# Editing a minibinder against ribosome-binding factor A

The target was ribosome-binding factor A from an unclassified member of candidate division Zixibacteria, possibly a single domain of the protein. Its site comprised a helix, the neighbouring β-sheet and a segment near the C-terminus.

Target sequence: MKRFNRADRVKSQILRDIQTMLEQELAAKIKGMVTFTDVEISGDLRYATVYYSVLGQEEQKKQAAQYLGGIQKRVQSDLGSLLRLKHTPEIKFAFDPSIERGMRIEQLLNEIEQEKKQSGLDHS

Starting minibinder, 94 residues: QHSKKKIVKITIENLAEKKIEGYAMIVAKLAHKLLKEYETAIITFPDGDTIELSKESKESVEEIYDKVKAKFEKILEEQEDDDGEMTIVIIEAQ

The two are predicted to dock like this:
Amino acid sequence: MKRFNRADRVKSQILRDIQTMLEQELAAKIKGMVTFTDVEISGDLRYATVYYSVLGQEEQKKQAAQYLGGIQKRVQSDLGSLLRLKHTPEIKFAFDPSIERGMRIEQLLNEIEQEKKQSGLDHS
Amino acid sequence: QHSKKKIVKITIENLAEKKIEGYAMIVAKLAHKLLKEYETAIITFPDGDTIELSKESKESVEEIYDKVKAKFEKILEEQEDDDGEMTIVIIEAQ
């Protein structure tokens, strides 16, 4: 039986709560897909860095950084209320470039339908 | 009637121990978003297992995330090789 870690459970909860809290407003403000991917909490619990990725073009990455930077204090307040913390850590958002490096998108499979038409059948 | 379904495949070729929650959330959100346009999303894991998601099942991001994370944890538990490499996710659309 694997023993779970309290810190891992707290990190997982913060990730899910932030994703849920911000999903609709990020979807309304940014066309790319913003996902929160990791949380690092300082040992004294005063600071939390929330890492995010953006699936989108450079414009969406810039928009996400700008938007998230502007809401850090509100997110801290909302998170504190949601988790009922006596002292809520200060929130920073940080872009995680490593996520994007591991993803590849292939757009290919409908080309088989196009080759079928090229086989010489004339439909006139 | 055998009409062609719009299917998207999300293949995870390599799974690193780092940031499995982040990758699970990305895969979940991606599948959920693609099911707005596709009828079926198939998530394939490094061990060959798959999760098939239907537009009609209307699973939430959270429900998909829980399934994907559980699969990731099972795969990592069975791995003793700590190849520390980057997680690789491939998306193929028809």
């Amino acid at each position: 039986m694997k023993r779970f870690n309290r810190a891992d459970r707290v990190k997982s909860q913060i990730l899910r709560d932030i994703q849920t809290m911000l999903e609709q407003e990020l979807a309304a403000k940014i066309k790319g897909m913003v996902t929160f991917t990791d949380v690092e909490i300082s040992g004294d619990l005063r600071y939390a860095t929330v890492y995010y990725s953006v699936l989108g073009q450079e414009e969406q990455k810039k928009q996400a950084a700008q938007y998230l930077g502007g809401i850090q204090k509100r997110v801290q307040s909302d998170l504190g209320s949601l988790l009922r913390l006596k002292h809520t850590p200060e929130i920073k958002f940080a872009f995680d470039p490593s996520i994007e490096r591991g993803m590849r998108i292939e757009q290919l499979l409908n080309e088989i339908e196009q080759e079928k038409k090229q086989s010489g059948l004339d439909h006139s | 009637q055998h009409s062609k379904k719009k299917i998207v495949k999300i293949t995870i070729e390599n799974l690193a121990e780092k940031k499995i929650e982040g990758y699970a959330m990305i895969v979940a959100k991606l599948a959920h978003k693609l099911l707005k346009e596709y009828e079926t999303a198939i998530i394939t894991f490094p061990d060959g297992d798959t999760i098939e998601l239907s537009k009609e099942s209307k699973e939430s991001v959270e429900e998909i995330y829980d399934k994907v994370k559980a699969k990731f944890e099972k795969i990592l538990e069975e791995q003793e090789d700590d190849d520390g490499e980057m997680t690789i996710v491939i998306i193929e659309a028809q």

All structures and binding outcomes described here were computed rather than measured. Each mutant was made from, and compared with, the best design so far, called the working design. Residues belong to the binder unless assigned to the target.

## Ile88Val + Ala93Leu

Within the binder, Ile88Val + Ala93Leu did not appreciably alter predicted affinity. On strand 4, either side chain at position 88 only grazed target Gly102. Leu93 reached target Gln107, but the added packing brought no evident benefit, and the starting design was kept.

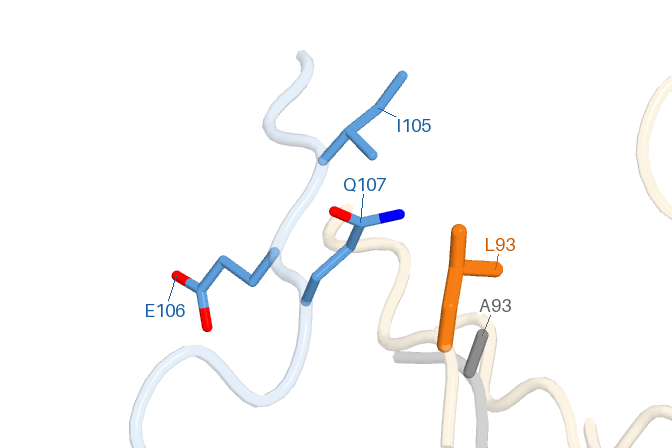
Ala93Leu near target Ile105, Glu106 and Gln107, with the old side chain gray, the new one orange and target residues blue. Dashes in these pictures mark polar contacts in a single prediction; the discussion ignores those that don't recur across predictions.

## Tyr65Glu + Val89Glu

The modelled affinity of Tyr65Glu + Val89Glu was lower than the working design's. Val89 had lain against target Met103 and formed backbone hydrogen bonds with target Gly102 and Arg104, while Tyr65 had brushed target Arg16. Neither glutamate held a contact, and the pose shifted. A charge probably suited the hydrophobic surroundings of position 89 poorly.

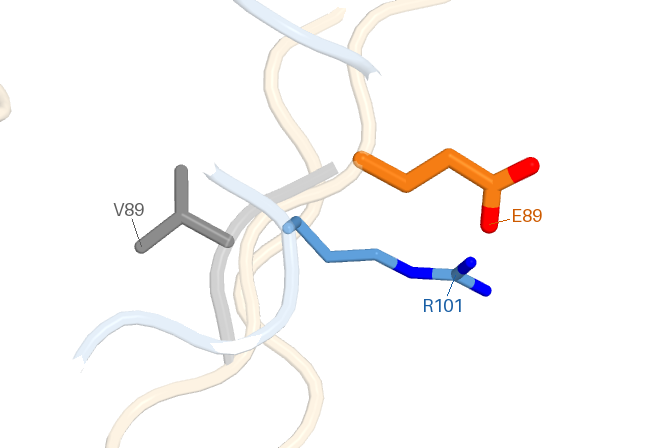
Val89Glu and target Arg101, with the old binder laid onto the new pose.

## Leu30Trp + Asp66Tyr

Given Leu30Trp + Asp66Tyr, the mutant was expected to fall short of the working design. Leu30, on helix 1, had rested against target Met33 and Leu55; Asp66, on helix 2, had formed a salt bridge with target Arg16. The mutant could not be placed reliably, so crowding by tryptophan and loss of the charge pair remained only possible causes.

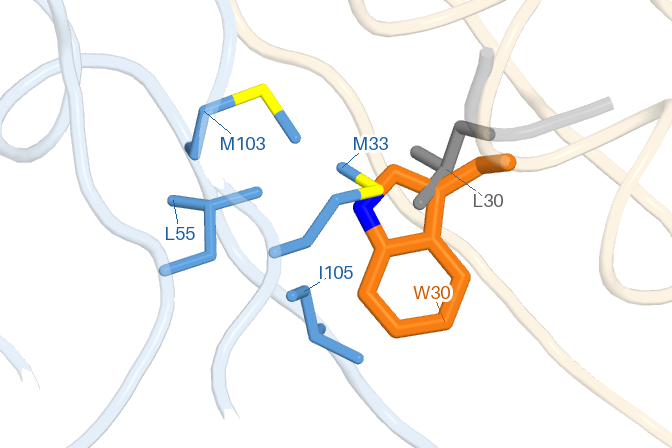
Leu30Trp with target Met33, Leu55, Met103 and Ile105.

## Lys4Pro + Glu21Asp

The prediction for Lys4Pro + Glu21Asp was a neutral change. Position 4 had no lasting contact before or after. Although shorter than glutamate, Asp21 preserved the hydrogen bond to target Ser12 and the packing against target Ser12 and Leu15.

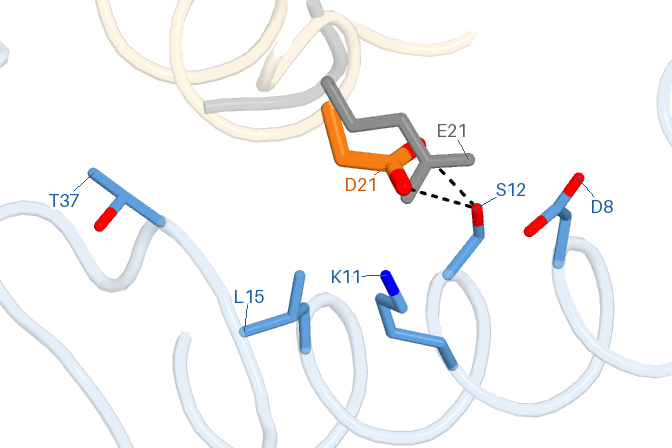
Glu21Asp with target Ser12, Leu15 and their neighbours.

## Lys33Gln + Ala93Ser

Carrying Lys33Gln + Ala93Ser, the binder was essentially unchanged in predicted binding. Lys33 had only skimmed target Lys31, as Ala93 had target Glu106 and Leu108. These contacts disappeared, along with the salt bridge from Asp66 to target Arg16, suggesting that none was essential here.

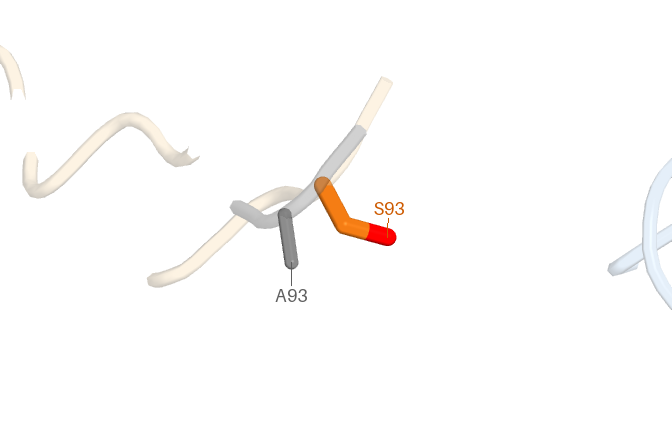
Ala93Ser, with no target residue close enough to draw.

## His2Asn + Lys29Asn

His2Asn + Lys29Asn greatly increased predicted affinity, and this mutant became the working design. On helix 1, Asn29 gave up lysine's salt bridge with target Glu23, retained contact with target Met33 and a hydrogen bond to the target Val34 backbone, and added one to target Thr35. The pose shifted, bringing Tyr23 against target Gly102 and Met103.

A short amide, able both to donate and to accept hydrogen bonds, plausibly fitted this target strand better. Position 2 made no steady contact, although the paired edits prevented a firm assignment of credit.

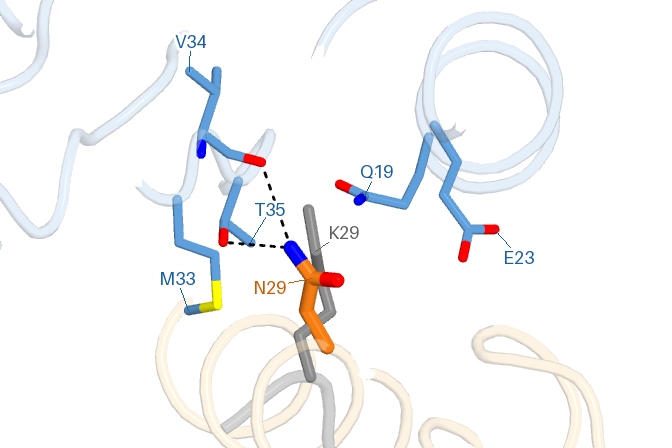
Lys29Asn with target Glu23, Met33, Val34 and Thr35.

## Lys19Asn + Gly22Thr

The computed affinity of Lys19Asn + Gly22Thr was far lower than the working design's. Lys19 had formed a salt bridge with target Asp96 and a hydrogen bond with target Ser98, while Gly22 had bonded backbone to backbone with target Thr37. No dependable pose emerged. Glycine, lacking a side chain, may have permitted an approach that threonine obstructed.

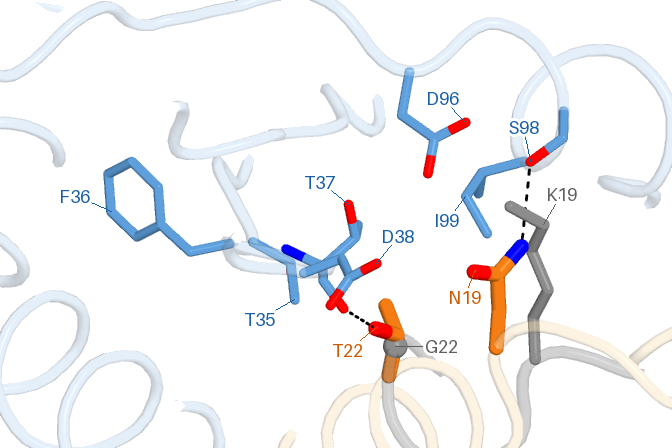
Lys19Asn + Gly22Thr with target Thr37, Asp96, Ser98 and Ile99.

## Gly22Thr + Tyr65Met

With Gly22Thr + Tyr65Met, binding was expected to fall far below that of the working design. Tyr65 had leaned on target Arg16, and again the complex could not be modelled with confidence. The shared Gly22Thr edit was the likeliest cause of both setbacks, though it was not tested alone.

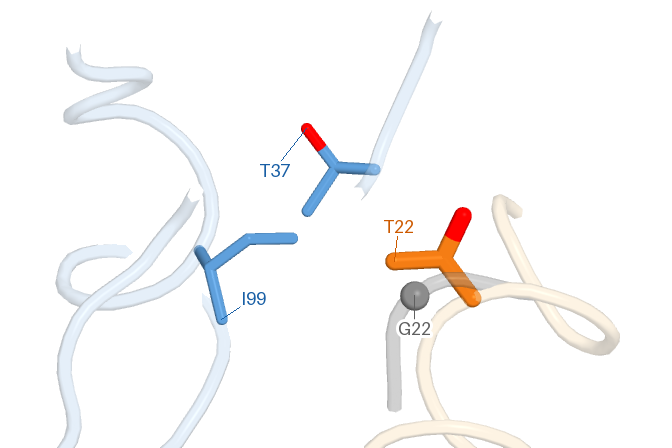
Gly22Thr with target Thr37 and Ile99.

## Ile88Gly + Val89Ile

Ile88Gly + Val89Ile amounted to a neutral change in the predictions. Ile89, hydrophobic and β-branched like valine, kept the packing against target Met103 and the backbone bonds, now with target Arg104 and Glu106. Position 88 scarcely reached the target, and its side chain appeared dispensable.

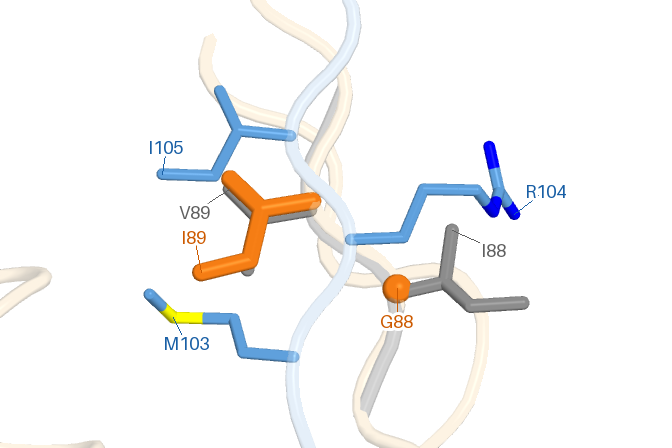
Ile88Gly + Val89Ile with target Met103, Arg104 and Ile105.

## Glu62Phe + Val89Thr

Carrying Glu62Phe + Val89Thr, the binder was impaired in modelled binding. Phe62 lay against target Arg16 and Gln19 but could not maintain the salt bridge to that arginine. Thr89 lost the backbone bonds and touched target Leu108 instead of Met103. Since threonine resembles valine in shape, its polarity may have disturbed the strand pairing.

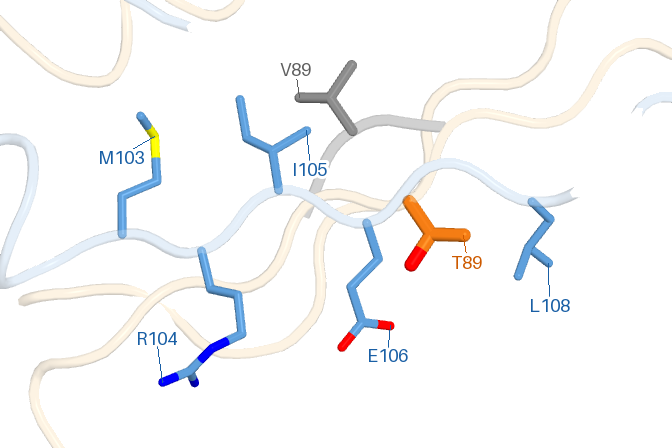
Val89Thr with target Met103, Arg104, Glu106 and Leu108.

## Lys6Met + Ile26Phe

Lys6Met + Ile26Phe increased predicted affinity, and both edits entered the working design. Ile26 had touched target Thr35, Thr37 and Met103; the larger phenylalanine spanned a mostly hydrophobic patch of target Met33, Thr35, Leu55, Met103 and Ile105.

On strand 1, where Lys6 had made no steady contact, Met6 met target Gln107 and Asn110. The pose shifted, with Ser3 hydrogen-bonding to target Glu113 and Lys5 settling against target Leu109. Either edit could have supplied the gain.

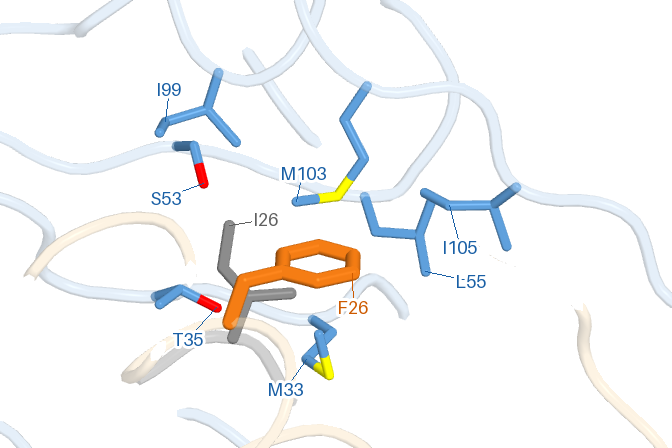
Ile26Phe with target Met33, Thr35, Leu55, Met103 and Ile105.

## Ser3Asn + Lys19Ser

The modelled affinity of Ser3Asn + Lys19Ser was about the same as the working design's. Asn3 lost serine's hydrogen bonds to target Glu113, apparently at little cost. Lys19 by now only brushed target Ser98, so shortening it removed little.

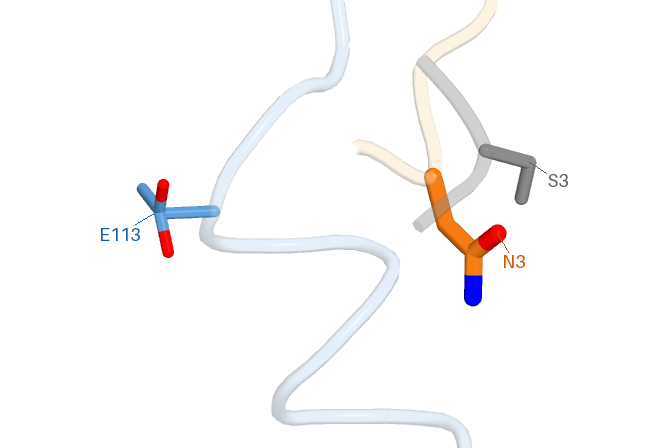
Ser3Asn with target Glu113.

## Tyr23Leu + Glu62Arg

Given Tyr23Leu + Glu62Arg, the mutant was expected roughly to equal the working design. Leu23 kept contact with target Met103 but lost target Ile99. Arg62 turned an unfavorable encounter with target Asp17 into a salt bridge, yet placed a positive charge beside target Arg16. These effects may have offset each other.

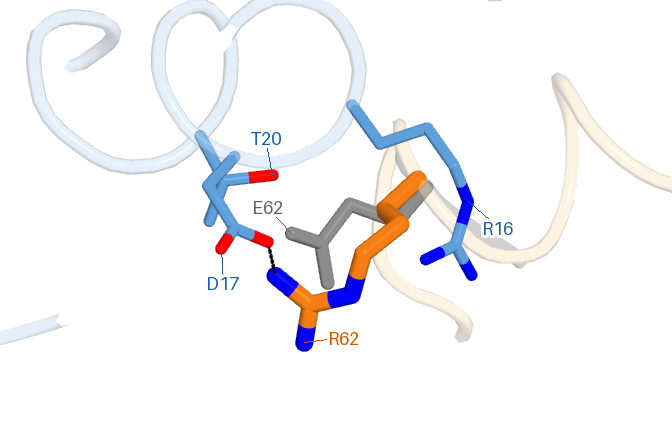
Glu62Arg with target Arg16, Asp17 and Thr20.

## Asn29Tyr + Glu62Asp

The prediction for Asn29Tyr + Glu62Asp was a large setback. Tyr29 lay against target Gln19, Glu23 and Met33 but lacked the hydrogen bonds to target Val34 and Thr35. Asp62 formed a salt bridge with target Arg16, so the lost amide seemed the likelier cause.

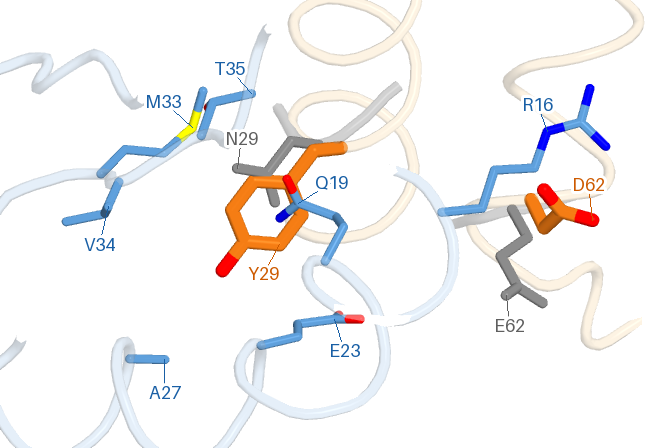
Asn29Tyr + Glu62Asp with target Arg16, Gln19, Glu23 and Met33 through Thr35.

## Asn29Lys + Glu37Ser

Carrying Asn29Lys + Glu37Ser, the binder was severely impaired in predicted binding. Lys29 regained its salt bridge with target Glu23 but lacked the hydrogen bond to target Thr35, and the binder adopted a different pose. Position 37 had no lasting contact either way, which strengthened the case for Asn29.

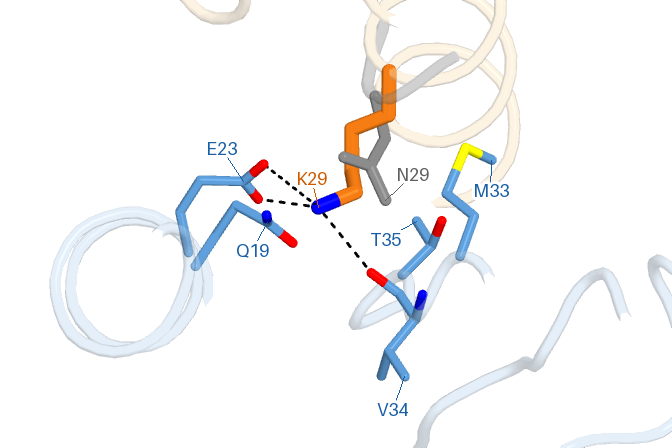
Asn29Lys with target Gln19, Glu23 and Met33 through Thr35.

## Leu30Met + Lys33Glu

Leu30Met + Lys33Glu decreased computed affinity. Both positions still touched target Met33, but Glu33 brought a negative charge close to target Glu23. Repulsion was a plausible cause, although the flexible Met30 or rearranged contacts along strand 1 could also have contributed.

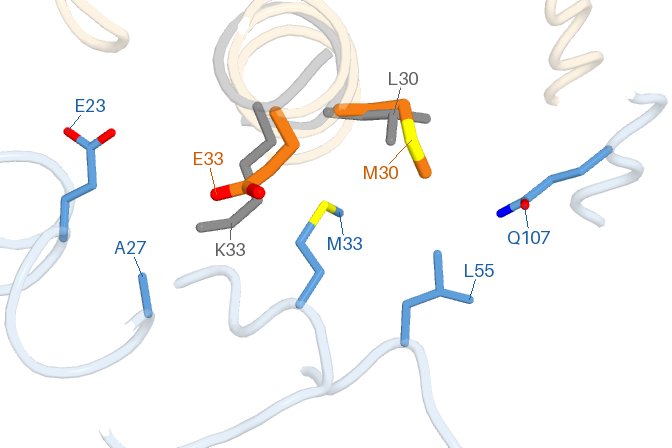
Leu30Met + Lys33Glu with target Glu23, Met33 and Leu55.

## Glu13Leu + Leu30Val

The predicted affinity of Glu13Leu + Leu30Val was far below the working design's. Loop position 13 lost its backbone hydrogen bond to target Gly102, while Val30 still reached target Met33. The pose shifted, and Ser3 and Lys5 lost contacts with target Glu113 and Leu109, respectively. An altered loop or valine's weaker helix preference might have been responsible.

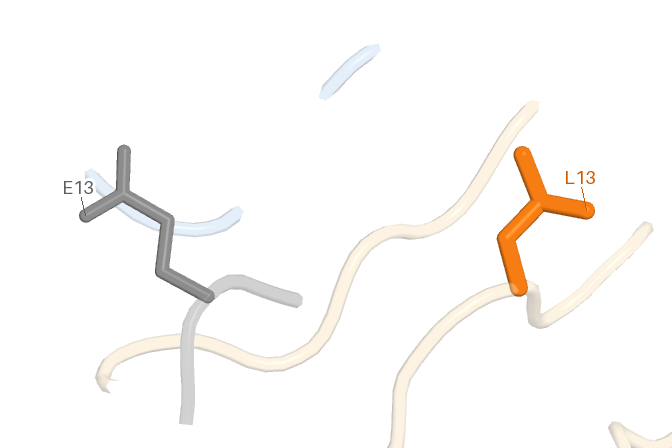
Glu13Leu, with the old binder laid onto the new pose and no target residue close enough to draw.

## Asn2Ser + Phe26Ile

Given Asn2Ser + Phe26Ile, the mutant was expected to bind about as well as the working design, which was retained. Position 2 still only grazed target Gln114. Ile26 kept target Thr35 and Met103, exchanging the ring's other contacts for target Thr37 and Ile99. Phenylalanine therefore seemed unnecessary, hinting that Met6 had mattered in the earlier gain.

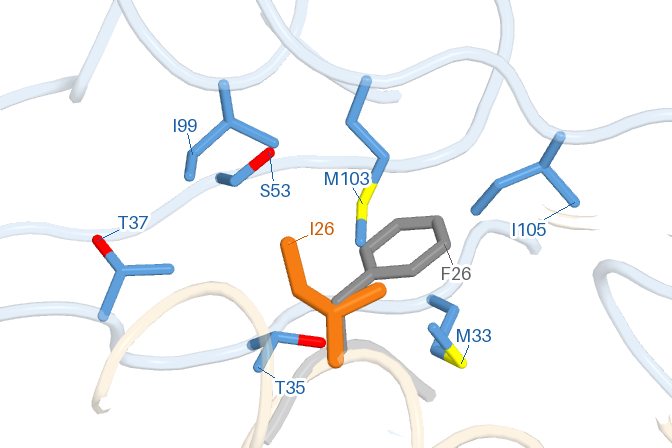
Phe26Ile with target Met33, Thr35, Thr37, Ile99 and Met103.

## His2Asn + Lys6Met + Ile26Phe + Lys29Asn

The best design carried these four edits: QNSKKMIVKITIENLAEKKIEGYAMFVANLAHKLLKEYETAIITFPDGDTIELSKESKESVEEIYDKVKAKFEKILEEQEDDDGEMTIVIIEAQ

It was predicted to bind far better than the start, with a confidently modelled interface. Strand 1 and its flanking loops ran along target Gly102 to Glu113, taking over the backbone pairing once supplied by strand 4.

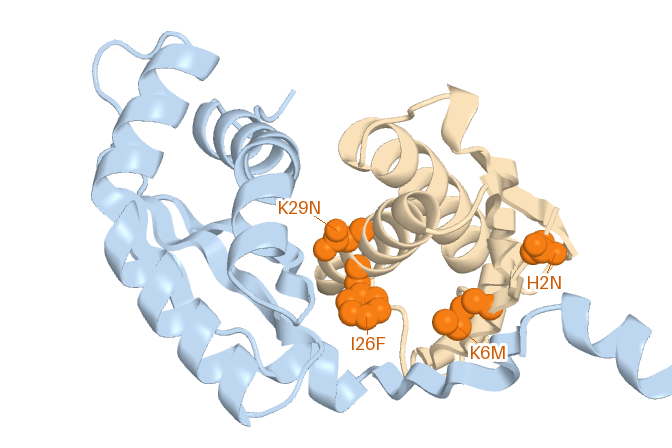
The final complex, with the target pale blue, the binder pale orange and side chains that differ from the start as orange spheres.

The predictions favored a helix 1 with glycine at position 22, beside target Thr37, and asparagine at 29, bonded to target Val34 and Thr35. Hydrophobic residues surrounded these: tyrosine or leucine at 23, methionine at 25, phenylalanine or isoleucine at 26 and leucine at 30. They also favored a strand paired with the target's C-terminal segment, with Met6 and Glu13 retained; while strand 4 filled that role, valine or isoleucine suited position 89. Helix 2 lay against target Arg16 and tolerated either charge at 62.

The choices to avoid, each inferred from paired edits, were threonine at 22, lysine or tyrosine at 29, replacements for Leu30, polar residues at a paired position 89, and an acid at 33 beside target Glu23.